Design review of a minibinder against a Pseudoalteromonas tunicata orphan protein

A histidine sat partway along a helix of the target, with tryptophans and aliphatic side chains to one side and charged residues to the other. The target was a putative orphan protein from Pseudoalteromonas tunicata, possibly a single domain of it, and the binder was a helical protein of 79 residues. The structures and outcomes described here were all computed, and none was measured.

Target sequence: MQWVRMINIFITMPFACQAIVVIDTLKDHAQLGRFFNAKFKCLTSPNQEIRRQVTLRGHTFIEKIDFSDAHTIEYHIEGQGPVKNHQARIWATPLTTGCQLHYSIQCQALNWQPSWLVKLIIKHDISRALAKLRAYCDGR

Starting binder sequence: DEEEEIEEDIIELAEKLEKFLKKEGFSDEVIEAIMAAFRAIMNREDEGGDDEEDADDKFEALLSFAWAVIAFVKKRKNQ

Structure prediction before any mutation:
Amino acid sequence: MQWVRMINIFITMPFACQAIVVIDTLKDHAQLGRFFNAKFKCLTSPNQEIRRQVTLRGHTFIEKIDFSDAHTIEYHIEGQGPVKNHQARIWATPLTTGCQLHYSIQCQALNWQPSWLVKLIIKHDISRALAKLRAYCDGR
Amino acid sequence: DEEEEIEEDIIELAEKLEKFLKKEGFSDEVIEAIMAAFRAIMNREDEGGDDEEDADDKFEALLSFAWAVIAFVKKRKNQ
């Protein structure tokens, strides 16, 4: 019996603009490619579920939006993808001026891949995307 | 400081890649050659742009290098 290693990532970043502005920007699912180095395409959903097709680092997979409100987005990779057992949460905490954005990801690497490398890759992708998001939100 | 955090991650990547190679049984000479290539990427000069963007681009290249090395080692070891 072998224990499966979980990857846990938590990133926080201050923004000058209000929380609702940052979260609303992230809810524009088809336009996320301006921040993430990935292609996003909204998919038709028969039951008001929101799904997006993501093409990233040579992988194409589906993300389902599990929960969304003015300050929070939760999603996961549905079916096969570049990692297993993926869950993510993005939320913004209002401050006196601006907000603090939080990004949490849990997942497992695929069989042969070292978890430490997959963790560094995901951390890098998210950190770079959040920097671009901050430049966009706070520069306008 | 975001540039300092990226530099710390580069150090971690280098240390874990070297440790991985030692565990796989490569000679010191082969490991040094691989790590010299890593350092050559790390020391690459970039013109213009934001220092944070330059550090991000270097880290991306180093991650791709480490991935390629590990994938190559796994191919050689198995099948």
């Amino acid at each position: 019996m072998q224990w499966v290693r979980m990857i846990n990532i938590f990133i926080t970043m201050p923004f000058a603009c209000q929380a609702i502005v940052v979260i609303d920007t992230l809810k524009d699912h088809a336009q996320l490619g301006r921040f993430f180095n990935a292609k996003f395409k909204c998919l038709t959903s028969p039951n008001q579920e929101i799904r997006r097709q993501v093409t990233l680092r040579g992988h194409t997979f589906i993300e389902k939006i599990d929960f969304s409100d003015a300050h929070t987005i939760e999603y996961h990779i549905e079916g096969q993808g570049p990692v297993k057992n993926h869950q993510a949460r993005i939320w913004a905490t209002p401050l006196t001026t601006g907000c603090q954005l939080h990004y949490s990801i849990q997942c497992q690497a695929l069989n042969w891949q070292p978890s430490w490398l997959v963790k560094l890759i995901i951390k890098h992708d998210i950190s770079r995307a959040l920097a671009k998001l901050r430049a966009y939100c706070d520069g306008r | 400081d975001e540039e300092e955090e990226i530099e710390e991650d580069i150090i971690e990547l280098a240390e874990k890649l070297e440790k991985f190679l030692k565990k796989e049984g490569f000679s010191d000479e082969v490991i040094e050659a691989i790590m010299a290539a890593f350092r050559a990427i790390m020391n690459r000069e970039d013109e213009g742009g934001d220092d944070e963007e330059d550090a991000d681009d270097k880290f991306e290249a180093l991650l791709s290098f480490a991935w390629a090395v590990i994938a190559f080692v796994k191919k050689r070891k198995n099948q």

That histidine was the target's His124. Its helix also carried Trp116, Leu117, Leu120, Ile121, Lys123, Asp125 and Arg128, while loops supplied Arg57, Trp112 and Pro114. The binder met this surface with helix 1 (including positions 2 to 20) and helix 3 (including 52 to 74). Below, edited positions are the binder's, and their partners are the target's. Each variant was made from, and compared with, the parent sequence, meaning the best design up to that point.

The first variant combined Glu5Asp, Lys16Ala and Leu63Gln, and scored about level with the parent sequence. The shorter Asp5 lost the salt bridge to Lys123, while Ala16 still touched Trp116. Leu63 had lain against Leu120, Ile121 and His124; polar Gln63 met Arg57 and Ile121 instead. The binder shifted, bringing its Ile6 onto His124, and the new contacts may have offset the losses.

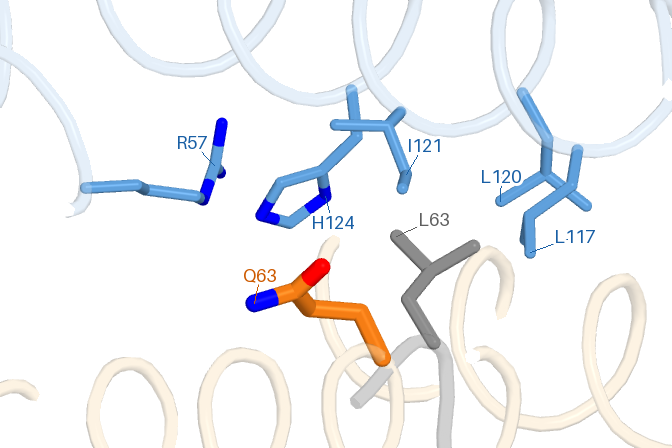
Leu63Gln near Arg57, Ile121 and His124, with the old side chain gray, the new one orange and target residues blue. Here and below, any dashes link polar atoms that lie close in one sampled model; some don't hold up in repeat predictions, and the text doesn't count them.

Asp56Val, Phe59Met and Ile70Asn together scored far below the parent sequence. The binder could not be placed reliably, so the new contacts were unknown. Asp56 and Phe59 had both rested on His124, and Ile70 on Pro114 and Trp116. An amide plausibly suited those nonpolar rings poorly.

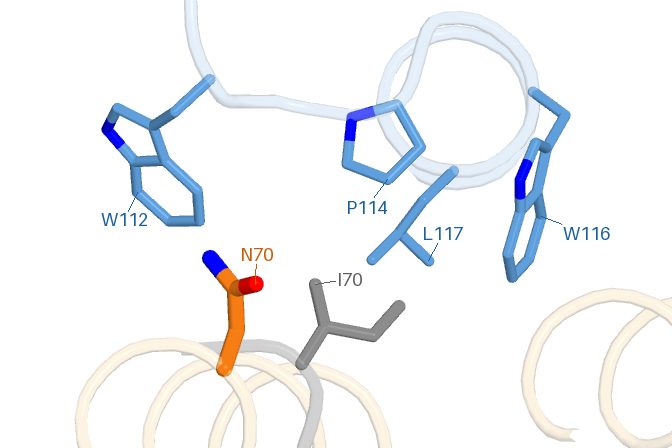
Ile70Asn, overlaid on the earlier pose, near Pro114 and Trp116.

With Leu13Lys, Lys16Phe and Phe59His, the prediction was a strongly destabilized complex. No dependable binding arrangement emerged. Leu13 had covered Trp116 and Leu120, where a charge could be costly, although the changes facing Trp116 from position 16 and His124 from position 59 may also have mattered.

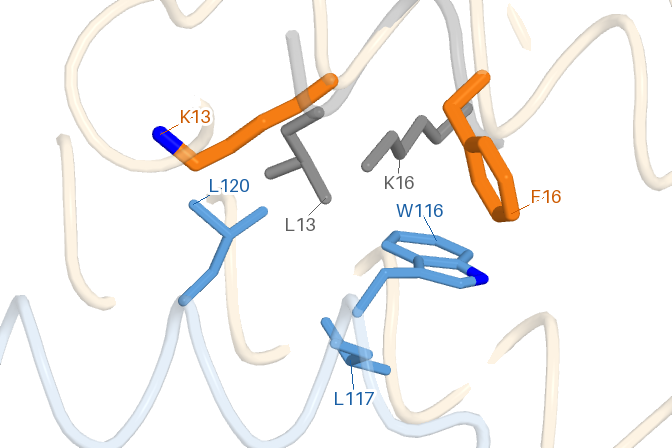
Leu13Lys and Lys16Phe, overlaid on the earlier pose, beside Trp116 and Leu120.

A variant carrying Glu2Lys, Leu17Glu and Asp56Glu scored below the parent sequence. Reversing the charge at position 2 removed a salt bridge to Arg134, and Glu17 put an acid at the edge of Trp116. The longer Glu56 paired with Arg128 but left His124, apparently too little compensation.

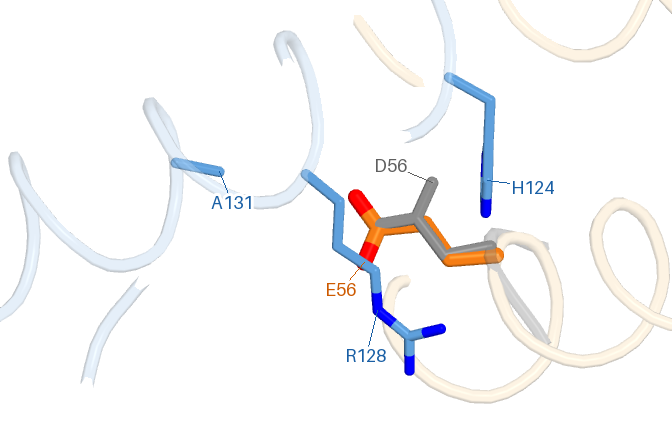
Asp56Glu with His124 and Arg128.

Glu5Met, Glu60Lys and Trp67Tyr were predicted to destabilize the complex severely. The binder's position became uncertain. Glu60 had bridged Arg57 and Arg128 and hydrogen-bonded to His124, so a lysine there probably faced repulsion. The variant also gave up the acid paired with Lys123 and shrank the ring that had spanned Trp112, Gln113, Leu117 and Ile121.

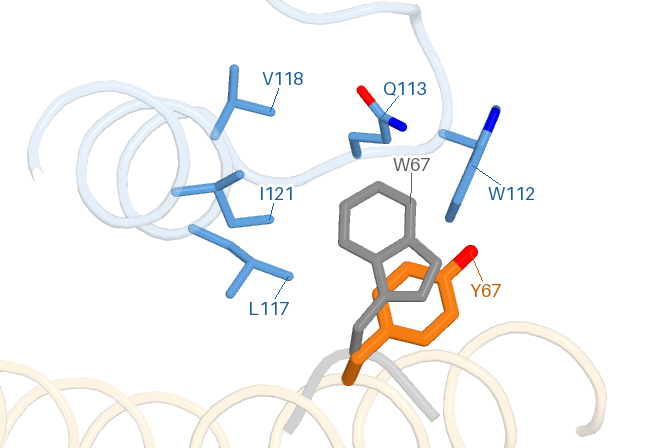
Trp67Tyr among Trp112, Gln113, Leu117 and Ile121.

The combination of Glu5Met, Glu60Met and Ala66Lys scored far below the parent sequence. Again the docking was unresolved. Neutral methionines could not replace the salt bridges from positions 5 and 60, and Lys66 introduced a long, charged side chain where alanine had only grazed Leu117.

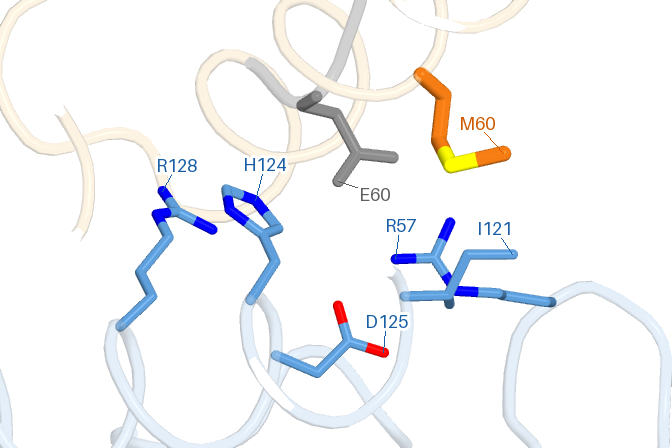
Glu60Met near Arg57, His124 and Arg128.

Next came Glu5Ser, Phe59Tyr and Glu60Gly, which were predicted to destabilize the complex. Ser5 made no lasting contact, and Tyr59 stayed on His124. Gly60 merely brushed Arg57 and His124, though the binder's Asp57 picked up His124 and Arg128. All three replacements of Glu60 had now accompanied a decline, suggesting that its carboxylate mattered, although Glu5 had changed each time too.

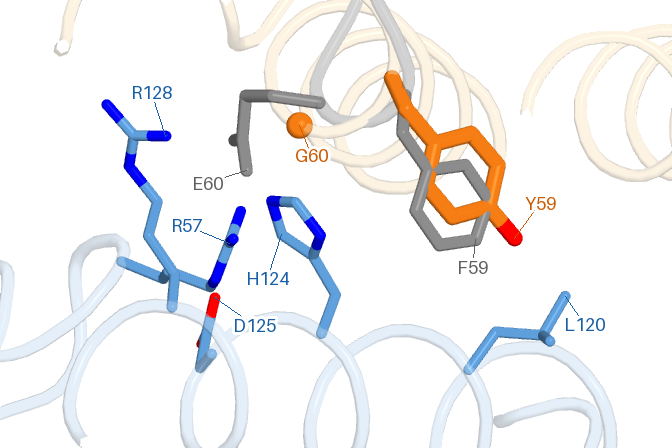
Glu60Gly and Phe59Tyr with Arg57, His124 and Arg128.

Leu17Ile, Asp56Ile and Leu63Glu scored below the parent sequence. Ile17 made fuller contact with Trp116, while Ile56 kept Arg128 but lost His124. The binder shifted much as it had with Gln63, and Glu63 formed a salt bridge to Arg57. That gain may have been outweighed by having a charge against Ile121 and no acid at position 56.

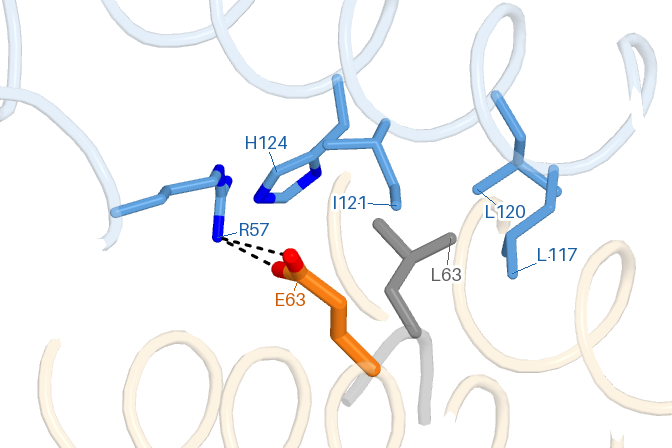
Leu63Glu with Arg57, Leu120 and Ile121.

For Glu2Arg, Asp9Arg and Asp56Gly, the computed result was a large destabilization. The salt bridges from position 2 to Arg134 and from position 9 to Lys123 disappeared, and Gly56 scarcely reached His124 or Arg128. The binder's Leu13 also left Leu120. Trading three acids for two arginines and a glycine likely suited this basic surface badly.

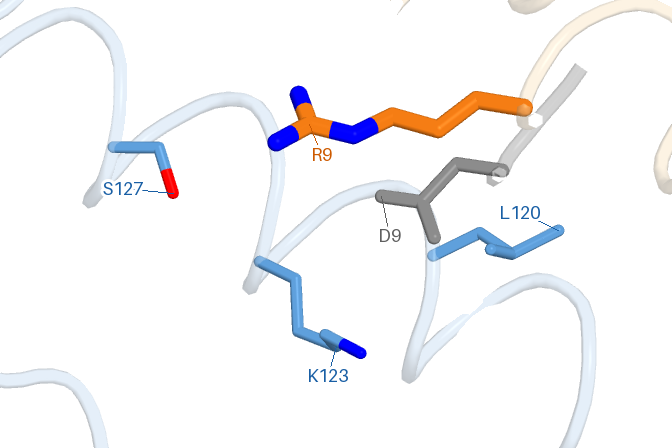
Asp9Arg near Leu120, Lys123 and Ser127.

The variant with Phe20Leu, Leu63Phe and Ala66Ile scored below the parent sequence. Leu20, like the phenylalanine, only skimmed Trp116. Phe63 added Leu117 to the old contacts, and Ile66 reached Trp116 and Leu117. However, the binder's Ile70 lost Trp116 and its Ala71 lost Trp112, so the extra bulk may have lifted that end of helix 3.

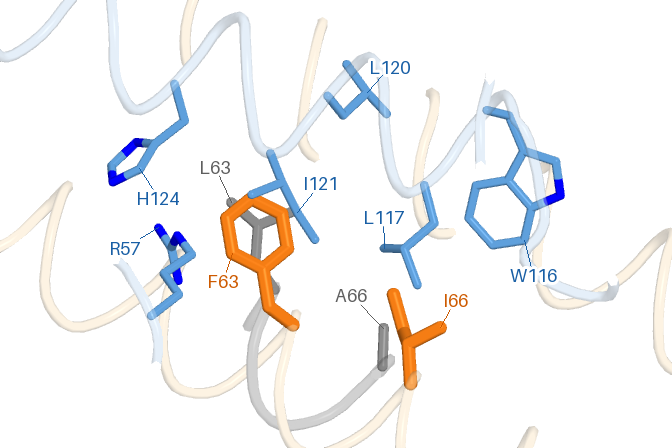
Leu63Phe and Ala66Ile with Trp116, Leu117, Leu120 and Ile121.

Glu5Tyr, Trp67Leu and Lys74Tyr were predicted to destabilize the complex. Tyr5 exchanged the Lys123 salt bridge for contact with His124 and Ser127, and Tyr74 added Pro114 to its contact with Trp112. Leu67 retained only Leu117 of the tryptophan's partners, hinting that a flat ring served better beside Trp112.

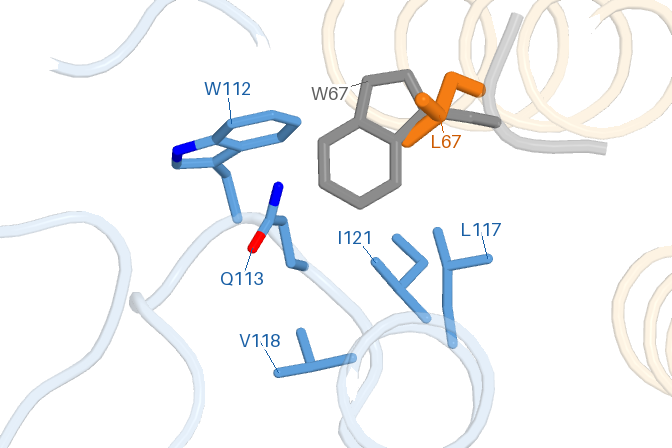
Trp67Leu near Trp112, Leu117 and Ile121.

Glu5Met, Glu29Ser and Phe59Arg gave a variant that scored below the parent sequence. Position 29, in helix 2, had no persistent target contact before or after. Met5 gave up the Lys123 salt bridge. Arg59 stayed against His124 and gained a hydrogen bond to it, but added positive charge may have been unwelcome in this basic region.

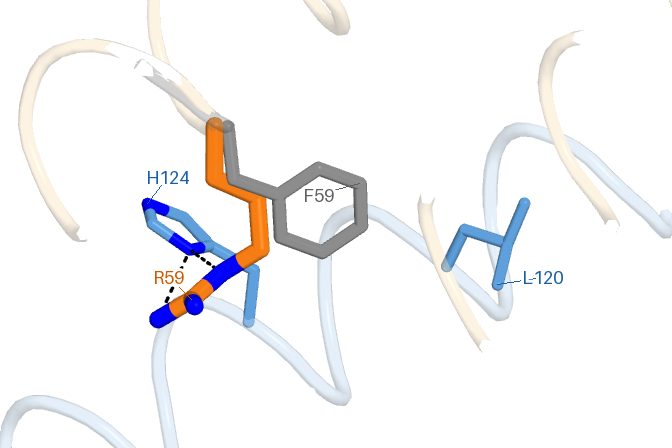
Phe59Arg beside Leu120 and His124.

Lys16Glu, Phe20Tyr and Leu63Tyr scored above the parent sequence, and all three were carried forward. Glu16 remained on Trp116, which Tyr20 now engaged properly. Tyr63 lay against Leu117 and Ile121, leaving Leu120 and His124. The binder shifted: its Ile6 met His124 and Arg128, its Asp9 traded Lys123 for a hydrogen bond to His124, and its Phe59 now covered Leu120 and Ile121 as well. Similar shifts with Gln63 and Glu63 had brought no gain, so better aromatic packing may have made the difference, though no edit was isolated.

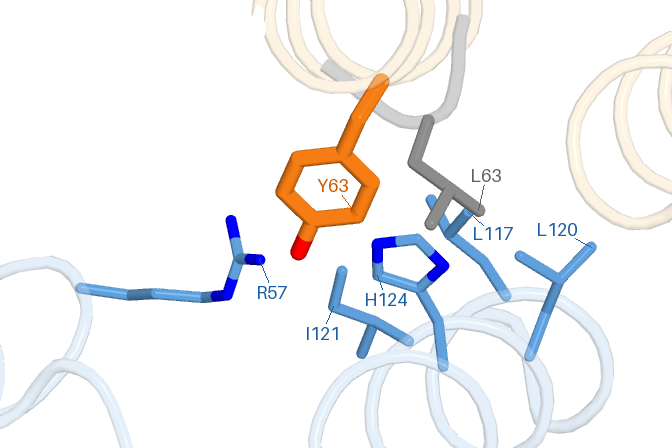
Leu63Tyr among Leu117, Leu120, Ile121 and His124.

On this new parent sequence, Glu16Asp, Leu17Phe and Ile70Arg were predicted to destabilize the complex greatly. No trustworthy placement was found. All three positions had touched Trp116, and Ile70 also Pro114. Crowding by Phe17 or a charge at position 70 could have disrupted this nonpolar patch.

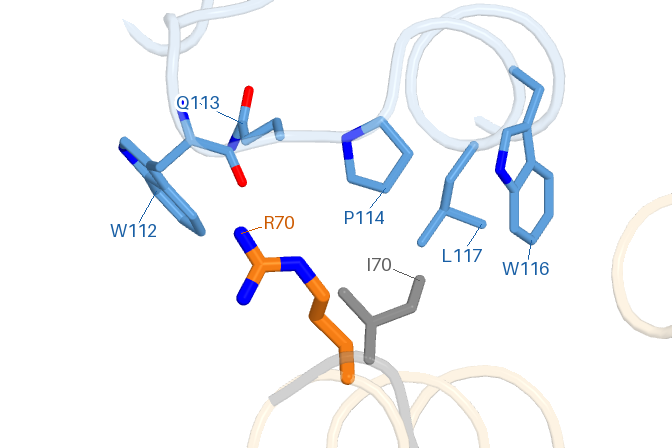
Ile70Arg, overlaid on the earlier pose, near Pro114 and Trp116.

Asp9Glu, Glu16Lys and Ile70Val scored about the same as the parent sequence and were not kept. Glu9 preserved the hydrogen bond to His124, and Lys16 still lay on Trp116, suggesting that charge mattered little at position 16. Val70 held Pro114 and exchanged Trp116 for Leu117, so a smaller branched hydrocarbon seemed adequate.

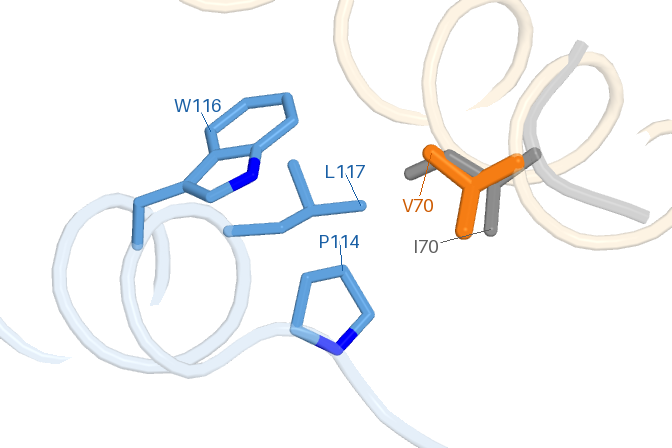
Ile70Val with Pro114, Trp116 and Leu117.

A variant with Leu17Met, Phe59Arg and Tyr63Leu scored far below the parent sequence. Met17 nearly lost Trp116, and Arg59 hydrogen-bonded to His124 but gave up Leu120 and Ile121. Leu63 resumed its original contacts as the binder moved back toward its starting arrangement, taking its Ile6 and Asp9 off His124. Phe59 and Tyr63 may therefore have supported the newer arrangement together.

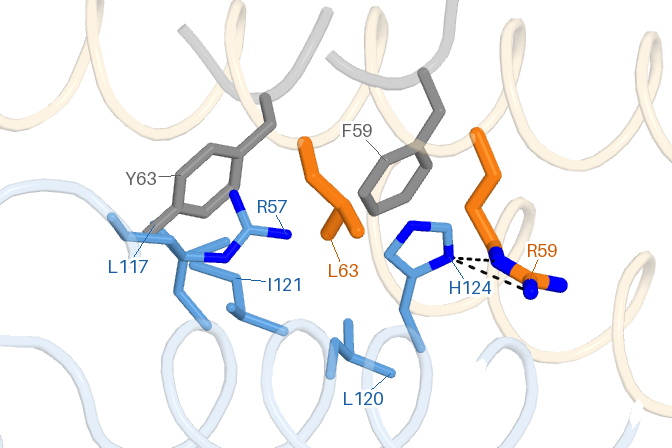
Tyr63Leu and Phe59Arg with Leu117, Leu120, Ile121 and His124.

Ile6Met, Phe59Tyr and Tyr63His were predicted to destabilize the complex sharply. Met6 lost Arg128 and Tyr59 lost Leu120, while His63 kept Leu117 and Ile121 and added a hydrogen bond to the Leu117 backbone. More polar rings may have fitted this hydrophobic stretch less well, but the contacts did not explain so large a drop.

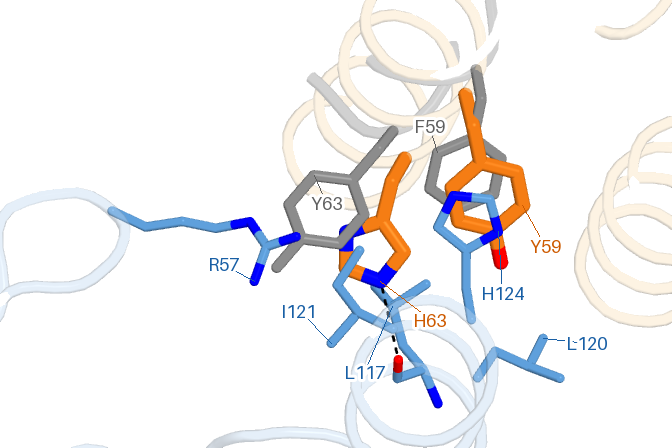
Phe59Tyr and Tyr63His with Leu117, Leu120, Ile121 and His124.

Tyr20Trp, Glu52Leu and Trp67Phe were predicted to stabilize the complex, and this variant became the parent sequence. The larger Trp20 reached Pro114 as well as Trp116. Leu52 gave up a salt bridge to Arg128. Phe67 kept only Trp112, yet the binder's Ile70 gained Leu117 and its Ala71 gained Trp112. The smaller ring may have let helix 3 settle closer, although the credit could not be divided among the edits.

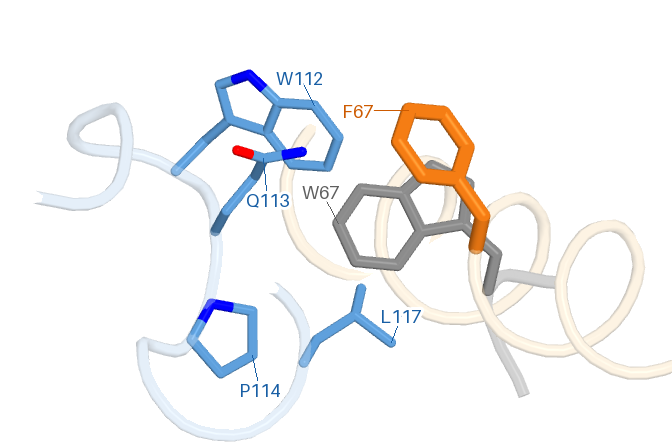
Trp67Phe near Trp112, Pro114 and Leu117.

Ile6Met, Glu12Lys and Asp56Asn scored below that parent sequence. Met6 again lost Arg128, while Lys12 stayed against Leu120. Asn56 touched His124 and Arg128 but could not keep the salt bridge to the arginine. The binder's Glu2 also left Arg128, and its Asp9 lost the His124 hydrogen bond, so a weakened polar network was a likely cause.

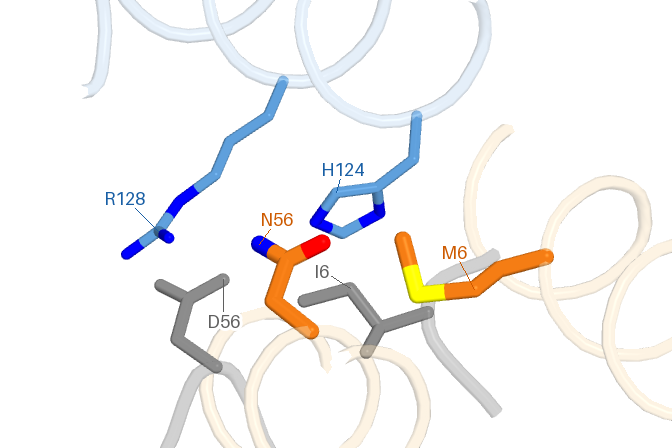
Asp56Asn and Ile6Met with His124 and Arg128.

The best design overall carried Lys16Glu, Phe20Trp, Glu52Leu, Leu63Tyr and Trp67Phe relative to the start. It scored far above the starting binder, and its interface was predicted with confidence.

Final binder sequence: DEEEEIEEDIIELAEELEKWLKKEGFSDEVIEAIMAAFRAIMNREDEGGDDLEDADDKFEALYSFAFAVIAFVKKRKNQ

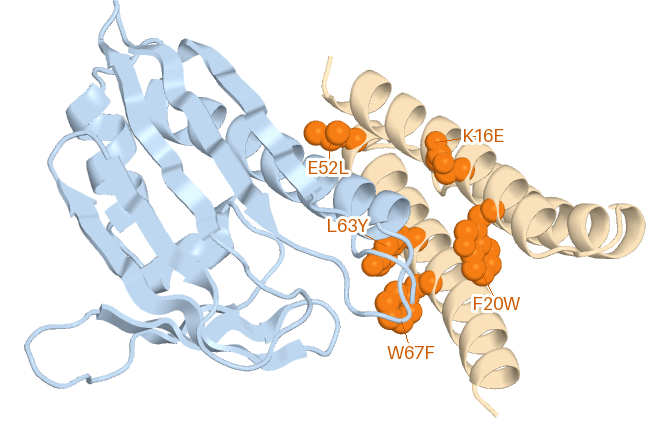
The final complex, with the target pale blue, the binder pale orange and side chains that differ from the start as orange spheres.

Because edits always came in groups, the preferences at single positions remained inferences. Across the target's nonpolar patch, the predictions favored aromatic and branched side chains on the binder: Trp20 against Pro114 and Trp116, Phe59 across Leu120, Ile121 and His124, Tyr63 against Arg57, Leu117 and Ile121, and Phe67 against Trp112. They also favored keeping Leu13 on Leu120, Leu17 unchanged, and isoleucine or valine at position 70 beside Pro114.

At the charged end, the predictions favored acids: Glu2 and Asp56 paired with Arg128, Glu60 paired with Arg57 and hydrogen-bonded to Asn37, and either acid at position 9 facing His124, with Ile6 alongside. Position 16 tolerated either charge. The predictions argued against removing those acids or making them basic, placing polar or charged residues at positions 13 and 70, replacing Phe59, and enlarging Ala66. A new hydrogen bond or salt bridge did not, in these models, reliably make up for lost hydrophobic contact.